Reading a nanobody interface with a Rap1a immunity protein

The starting design is a nanobody (VHH) of 118 residues, modelled against a Rap1a immunity protein domain-containing protein from Sphingomonadaceae. The target sequence may represent a single domain.

Target: MHIVRPGTFTMPACLALAIATASPAAAQPRYETVAQFYRMCVDEAAKKVNGRCEAYLAGAAETLSAFGNGGNASGICGRGVQSGELSRIFLTWAPNNRHAANLPRLAGATMALRQRFPCRPAT

Starting design: QVQLVESGGGLVQPGGSLRLSCAASGFTFSSYDMNWYRQVPGQGLEWVTSIFKDGSTNYADSVKGRFTVSRDNPKSTVSLQMNSLKPEDTGVYYCMAYDGSFDGPSHWGQGTQVTVSS

Modelled complex:
């Protein structure tokens, strides 16, 4: 009567050296860029579909409105979120601000919305 | 110190024209997008037009074809030519400079009154 120990199949240490391949020179953006977001927004406008573009911009506008209403001049003021309007604002802004193309999409959305819906500081 | 000063407002009859000017100082003018907004008493601020660093322009639908924005970087000025003026164009017109930064300030003038009335 032999109790057979389960065979130890030691997989050779398949310790992937993936950690060693991470280098600063190979870093890619860890965020969707203004240029990538612009392309997605253009594709949605051409297809006339309900938009991830408008929904993303609506979330950004809601957040920025909260800051503007709290007195932060870096927020936005004066308008609520309207369906369709925000995507048109971004689609007009982005081609005219190509210097922002590689920034995170939230930075571009913020710049576009602040330009259209600024908070005028008290005099 | 940053300063924006609007001028050229006044009283004009419907169908008339005005030219607004905004003189800027205290910052690198060519690095800023320049904007015009207007405000009717008791109402919110309305965007009118923008002229970007590269000279490209955009207009609100309500003024497109009637208004022309231009900039003169050597003179640090932005101008708004307003033609075919209507009573709904009445308001205080503000010039604003914005460098497009995520958290940077916007710089505002004190405004110039435009009144379109018989």
């Amino acid at each position: 009567m032999h109790i057979v120990r389960p065979g130890t199949f030691t997989m050779p240490a398949c310790l992937a050296l993936a950690i060693a391949t991470a280098s600063p020179a190979a870093a890619q953006p860890r965020y969707e860029t203004v240029a990538q977001f612009y392309r997605m927004c253009v594709d949605e406008a051409a297809k006339k579909v309900n938009g991830r573009c408008e929904a993303y911009l609506a979330g950004a506008a809601e957040t920025l409105s909260a800051f503007g209403n709290g007195g932060n001049a870096s927020g936005i003021c004066g308008r609520g979120v309207q369906s369709g309007e925000l995507s048109r604002i971004f689609l007009t802004w982005a081609p005219n601000n190509r210097h922002a193309a590689n920034l995170p999409r939230l930075a571009g959305a913020t710049m576009a919305l602040r330009q259209r819906f600024p908070c005028r500081p008290a005099t | 110190q940053v300063q924006l000063v609007e001028s050229g407002g006044g009283l004009v009859q419907p169908g008339g024209s005005l030219r607004l000017s905004c003189a800027a100082s205290g910052f690198t003018f060519s690095s800023y997008d320049m904007n015009w907004y207007r405000q009717v008493p008791g109402q919110g601020l309305e965007w009118v037009t923008s002229i970007f660093k590269d000279g490209s322009t955009n207009y609100a639908d309500s003024v497109k074809g009637r208004f022309t924005v231009s900039r003169d970087n050597p003179k640090s000025t932005v101008s708004l030519q307003m033609n075919s003026l209507k009573p709904e164009d009445t308001g205080v017109y503000y010039c604003m400079a914005y460098d497009g930064s995520f958290d940077g300030p916007s710089h505002w003038g004190q405004g110039t009154q435009v009144t379109v009335s018989s």

Numbering runs sequentially along each chain rather than following an antibody scheme. The nanobody sits against a helical surface and its neighboring loops. Its CDR1 reaches target Gln115, CDR2 lies by Thr92, Asn96 and Asn97, and CDR3 covers Ala107, Thr110, Met111 and Arg114. The framework joins in, with binder Trp47 against target Arg116, and Tyr37, Tyr94 and Trp108 along the loop bearing target Pro118, Arg120 and Pro121.

All structures and outcomes here are model predictions, untested by experiment. Each design makes one substitution in the incumbent, the best design so far.

Problem: What does F52L, a smaller hydrophobic residue in CDR2, do?

Solution: Computed binding goes down. Binder Phe52 rests against target Asn96, Asn97 and Gln115, whereas the leucine design cannot be placed reliably. Leucine may fit these amides less well than a flat ring does.

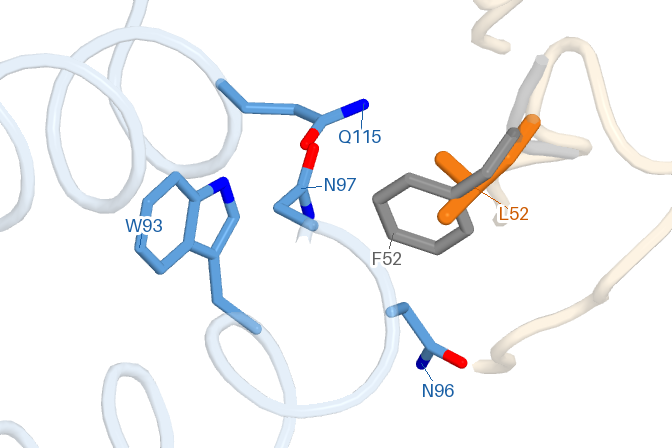
F52L near target Trp93, Asn96, Asn97 and Gln115, with the old side chain gray, the new one orange and target residues blue. Here and below, any dashes link polar atoms that lie close in one sampled model; only those that persist from model to model count as bonds in the text.

Problem: How does Y98Q in CDR3 fare?

Solution: The modelled interaction gets much weaker. Binder Tyr98 lies against target Met111 and Arg114 and hydrogen-bonds to the arginine. With glutamine, the binding position becomes uncertain. An amide can still form hydrogen bonds, so the ring's broad surface is probably what is missed.

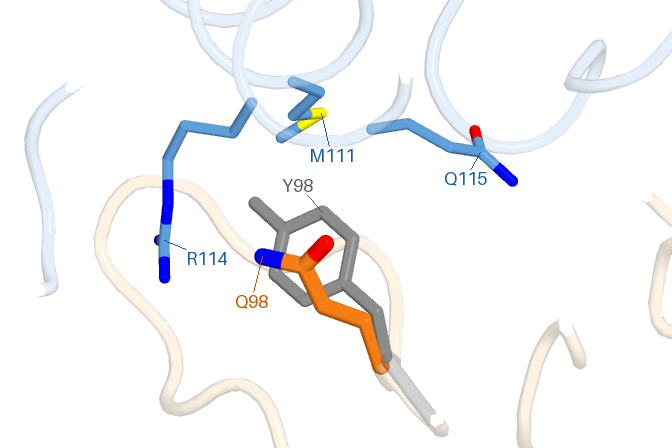
Y98Q laid onto the earlier design's pose, with target Met111, Arg114 and Gln115.

Problem: What follows from D103Y, which trades a CDR3 acid for an aromatic ring?

Solution: This design is less likely to bind, by the model. Binder Asp103 hydrogen-bonds to target Ser74 through its backbone, and the tyrosine design has no dependable placement. A bulky ring may disturb the loop's shape.

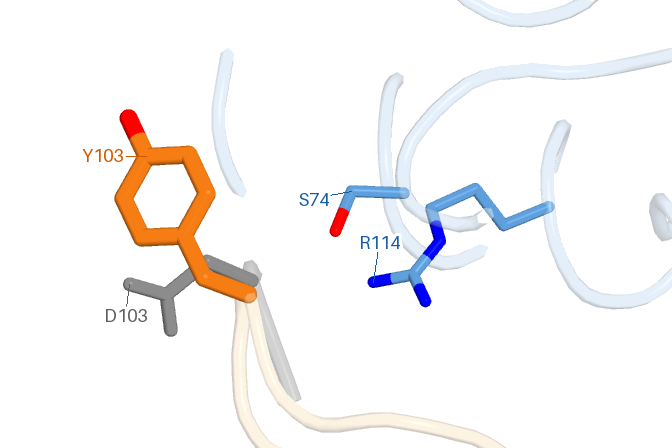
D103Y with target Ser74 and Arg114.

Problem: And a tyrosine farther along CDR3, S106Y?

Solution: Computed binding goes up, and this design becomes the incumbent. Binder Ser106 only grazes target Arg114. Tyrosine hydrogen-bonds to that arginine, including its backbone, and lies against both it and Pro118. The longer side chain apparently bridges a gap, offering a ring for packing and a hydroxyl for polar contact.

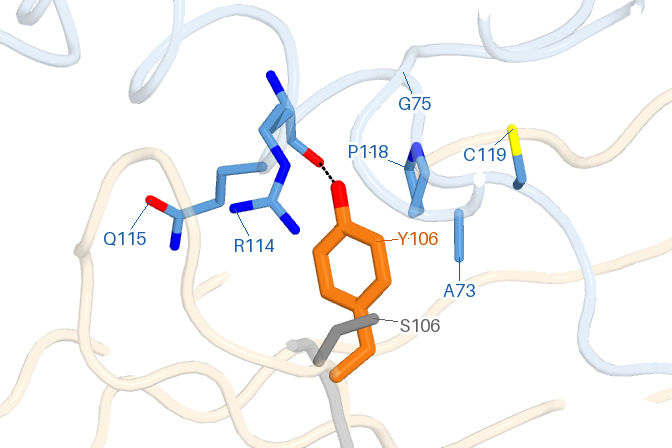
S106Y with target Ala73, Gly75, Arg114, Gln115, Pro118 and Cys119.

Problem: What happens when G104D adds an acid to CDR3?

Solution: The design is far inferior by the score. Binder Gly104 makes a backbone hydrogen bond to target Arg114, and with aspartate the model finds no convincing arrangement. An acid near arginine looks attractive, but this spot may require glycine's small size or backbone freedom.

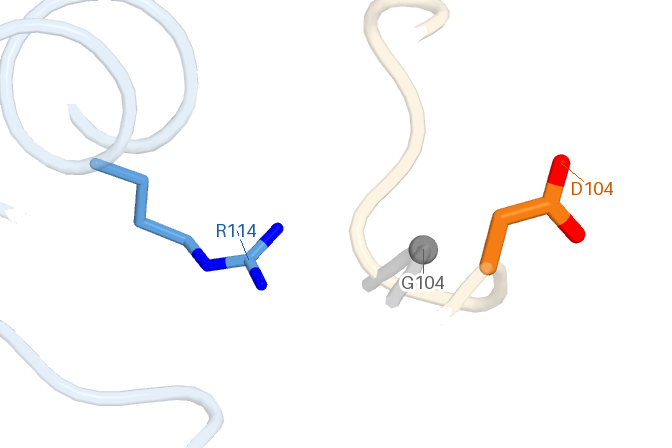
G104D laid onto the earlier design's pose, with target Arg114.

Problem: Does removing a CDR1 charge with D33N matter?

Solution: Computed binding stays about level, so the incumbent stands. Binder Asp33 merely brushes target Asn97 and Gln115, and asparagine makes no consistent contact. The charge seems to contribute little here.

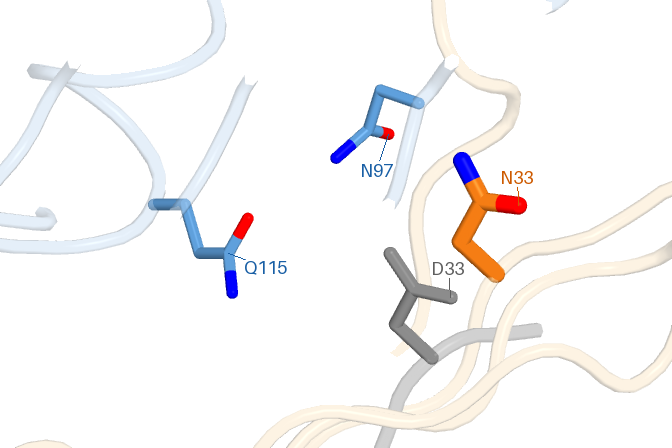
D33N with target Asn97 and Gln115.

Problem: How does CDR3 respond to D103P?

Solution: The modelled interaction gets weaker. In this incumbent, binder Asp103 only skims target Arg114, yet proline leaves the complex poorly defined. Proline restricts the backbone and removes its amide hydrogen, so the cost plausibly comes through loop geometry.

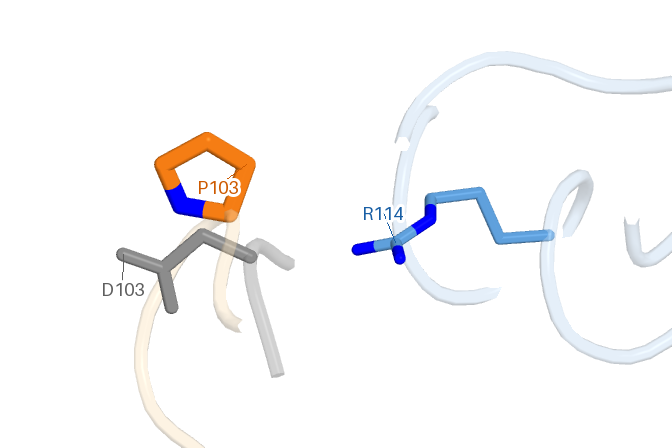
D103P with target Arg114.

Problem: What does N35Y, a larger residue in CDR1, bring?

Solution: Computed binding goes down sharply. Binder Asn35 hydrogen-bonds to target Gln115, a natural pairing of amides. The tyrosine design cannot be positioned with confidence, and its ring probably cannot reproduce that close polar fit.

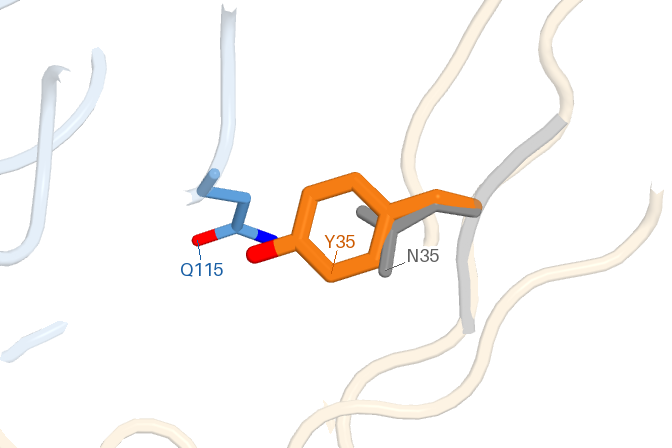
N35Y laid onto the earlier design's pose, with target Gln115.

Problem: What about D103N, which keeps the shape and drops the charge?

Solution: By the score it is about equal, and it is not kept. Binder Asp103's faint contact with target Arg114 gives way to no lasting contact. Negative charge appears dispensable at this position.

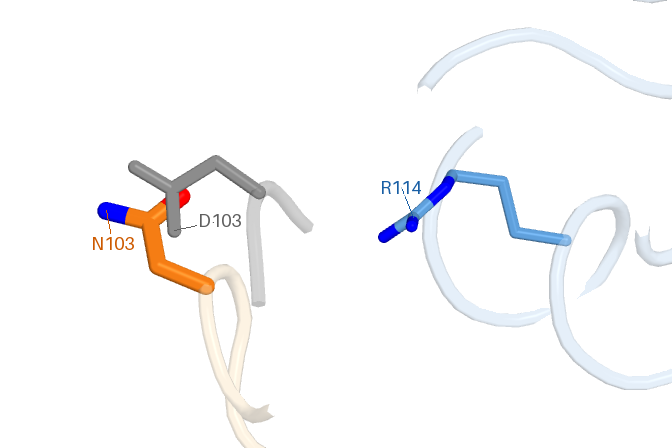
D103N with target Arg114.

Problem: How does N58F in CDR2 compare with the incumbent?

Solution: It is much less likely to bind, by the model. Binder Asn58 sits against target Thr92, while phenylalanine yields no trustworthy complex. A large nonpolar ring may be a poor match for this polar stretch of helix.

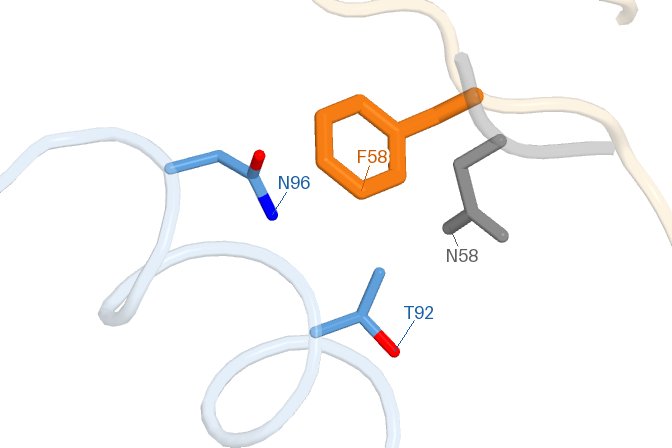
N58F with target Thr92 and Asn96.

Problem: What is the effect of N35L, nonpolar but close to the original size?

Solution: The modelled interaction gets far weaker. Leucine's side chain cannot replace binder Asn35's hydrogen bond to target Gln115, and the placement becomes unreliable. Taken with the tyrosine result, this suggests that the position needs both compactness and polarity.

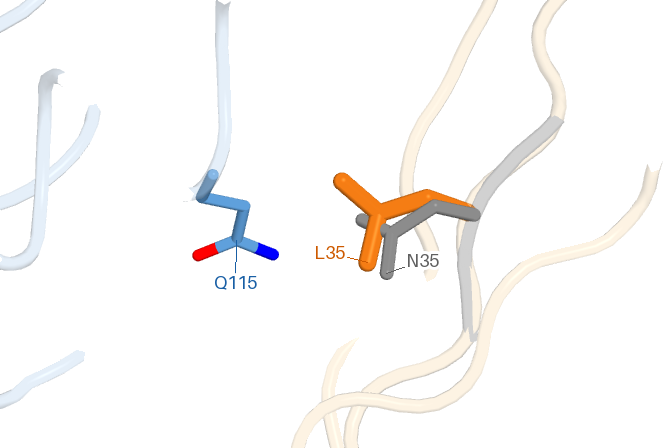
N35L laid onto the earlier design's pose, with target Gln115.

Problem: Where does N58E, an acid in CDR2, lead?

Solution: The design is superior by the score and takes over as incumbent. Binder Glu58 keeps asparagine's contact with target Thr92 and adds a salt bridge to Arg116. Elsewhere, binder Asp61 pairs with target Arg88, and binder Asn35 settles against target Gln115. Charge complementarity is a likely reason, and phenylalanine offers none.

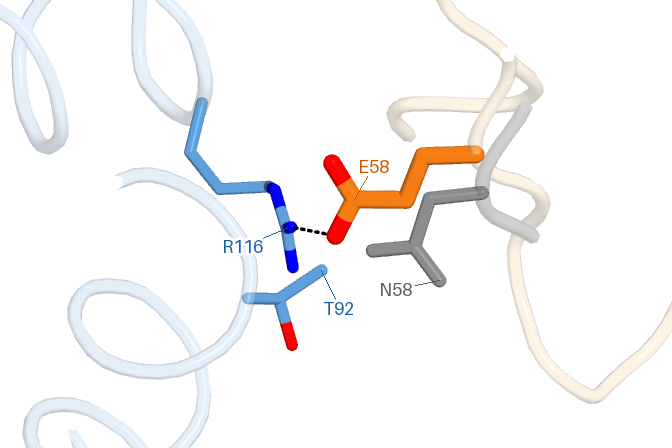
N58E with target Thr92 and Arg116.

Problem: How does Y98K, a positive charge in CDR3, turn out?

Solution: Computed binding goes down. Here binder Tyr98 hydrogen-bonds to target Arg114 and rests against it and Gln115, while lysine holds no regular contact. Other links vanish too: binder Asp61 to target Arg88, binder Met96 to target Pro118, and binder Phe102's backbone to target Arg114. Like glutamine, lysine lacks the ring, and it may also be repelled by the arginine.

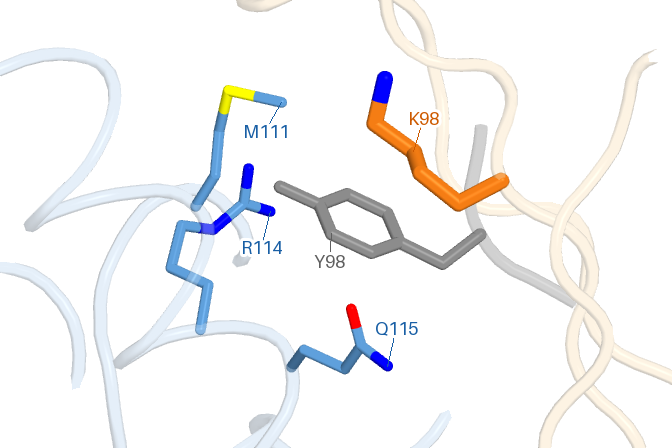
Y98K with target Met111, Arg114 and Gln115.

Problem: What does trimming a CDR3 side chain with D103A do?

Solution: The modelled interaction is essentially unchanged, and the incumbent stays. Binder Asp103 grazes target Ser74 and Arg114, and alanine grazes only Arg114. Binder Asn35 also loses its packing against target Gln115, at no evident cost. The aspartate side chain seems to supply little grip.

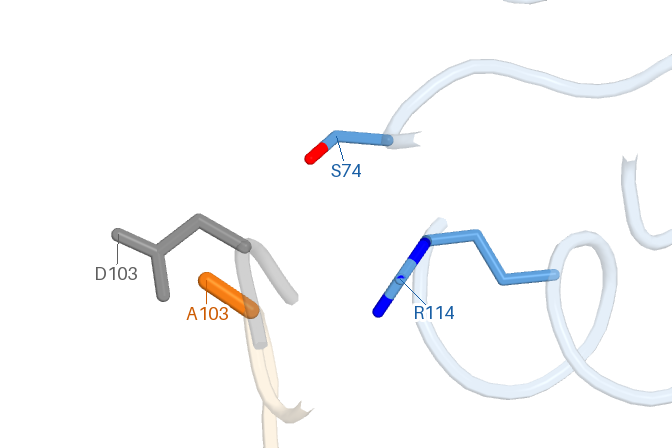
D103A with target Ser74 and Arg114.

Problem: And lengthening that side chain with D103E?

Solution: This design is more likely to bind, by the model, and is the new incumbent. Binder Glu103 has no persistent target contact, losing even aspartate's slight ones, so local contacts do not explain the gain.

The interface shifts elsewhere. Binder Lys53 hydrogen-bonds to the backbone of target Asn96, and the backbone of binder Asp54 bonds to the same residue, while binder Ser56 lets go of it. Binder Glu58 replaces Asp61 as the partner of target Arg88, and binder Tyr98 loses its hydrogen bond to target Arg114. The benefit may be indirect.

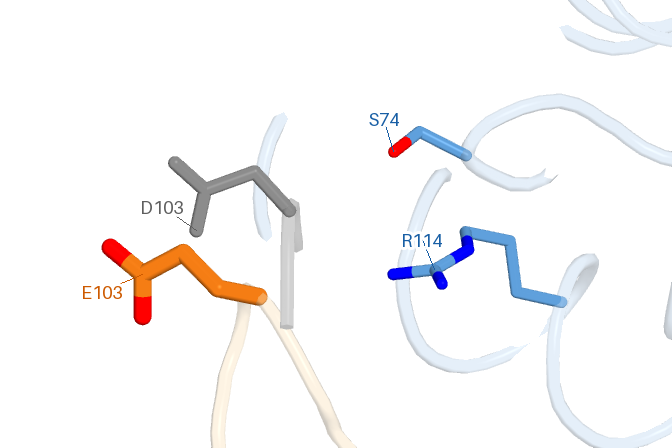
D103E with target Ser74 and Arg114.

Problem: What comes of S50K, a long basic residue in CDR2?

Solution: Computed binding goes down steeply. Binder Ser50 has no regular target contact, and lysine gains a hydrogen bond to target Gln115. However, binder Asp33 and Asn35 lose their bonds to that glutamine, and binder Lys53 loses its bond to the backbone of target Asn96. The new contact seems to displace a better network.

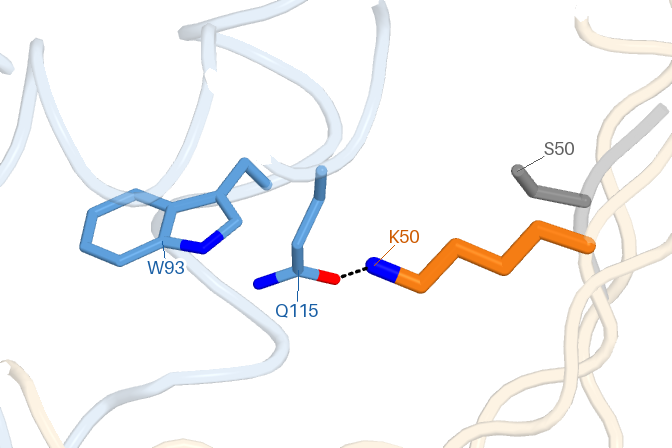
S50K with target Trp93 and Gln115.

Problem: How does F52T, a small polar residue in CDR2, perform?

Solution: The modelled interaction gets stronger, and the substitution enters the incumbent. Binder Phe52 now lies against target Thr92 and Asn96, and threonine keeps only Asn96. Binder Tyr106 gains packing against target Pro118 and a hydrogen bond to the backbone of Gln115. Meanwhile, binder Asp33 loses its bond to target Gln115, and binder Lys53 its bonds to target Asn96 and Asn97.

Threonine may let the nanobody reseat itself. Smaller size alone is no sure explanation, since leucine fared worse, although in a different background.

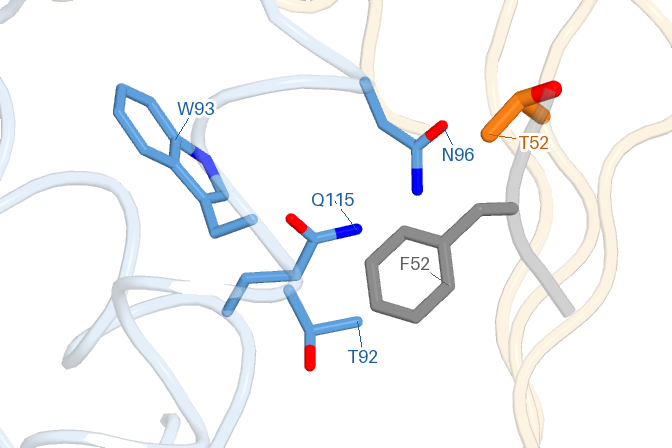
F52T with target Thr92, Trp93, Asn96 and Gln115.

Problem: What does G100R in CDR3 do?

Solution: The design is inferior by the score. Arginine retains binder Gly100's backbone hydrogen bond to target His99, rests against that histidine and bonds to the backbone of target Asn96. Binder Tyr98 also gains contact with target Gln115. These additions do not explain the decline, though losing glycine's flexibility could contribute.

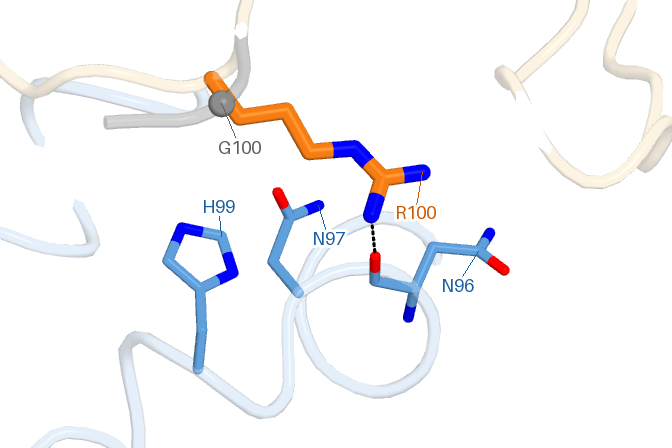
G100R with target Asn96, Asn97 and His99.

The best design overall carries S106Y, N58E, D103E and F52T. It is far superior to the start by the score, and its interface is predicted with confidence.

Final design: QVQLVESGGGLVQPGGSLRLSCAASGFTFSSYDMNWYRQVPGQGLEWVTSITKDGSTEYADSVKGRFTVSRDNPKSTVSLQMNSLKPEDTGVYYCMAYDGSFEGPYHWGQGTQVTVSS

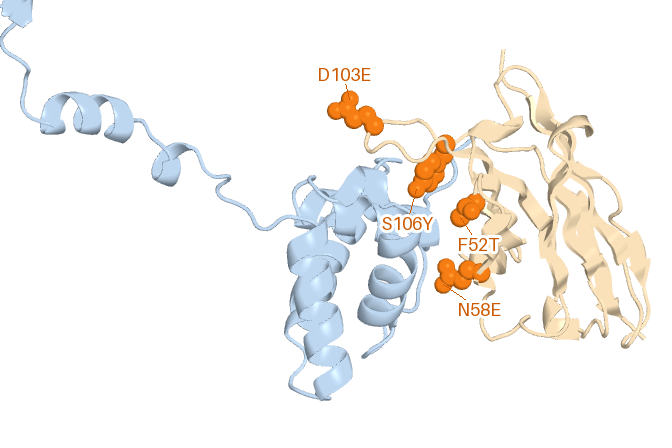
The final complex, with the target pale blue, the binder pale orange and side chains that differ from the start as orange spheres.

For this target, the predictions favor aromatic residues along the helix and loop running from Ala107 to Pro121. Binder Phe102 covers target Ala107, Thr110 and Met111, and binder Tyr106 covers target Arg114, Gln115 and Pro118. Framework residues Tyr37, Leu45, Tyr94 and Trp108 line the loop, though none was varied. Binder Tyr98 is preferred to glutamine or lysine, even though it is not among the final design's main contacts.

The polar surface calls for matched partners. The model favors a compact amide at binder position 35 for target Gln115, and threonine at 52 beside target Asn96. Acids suit the target's arginines: in the final complex, binder Glu58 pairs with Arg116 and binder Asp61 with Arg88. Glutamate is preferred at binder position 103, apparently for indirect reasons.

The predictions also favor keeping binder Gly100 and Gly104. They argue against tyrosine or leucine at 35, lysine at 50, phenylalanine at 58, and tyrosine or proline at 103. An added contact is no guarantee of stronger predicted binding, so each substitution is best judged by what happens to the whole interface.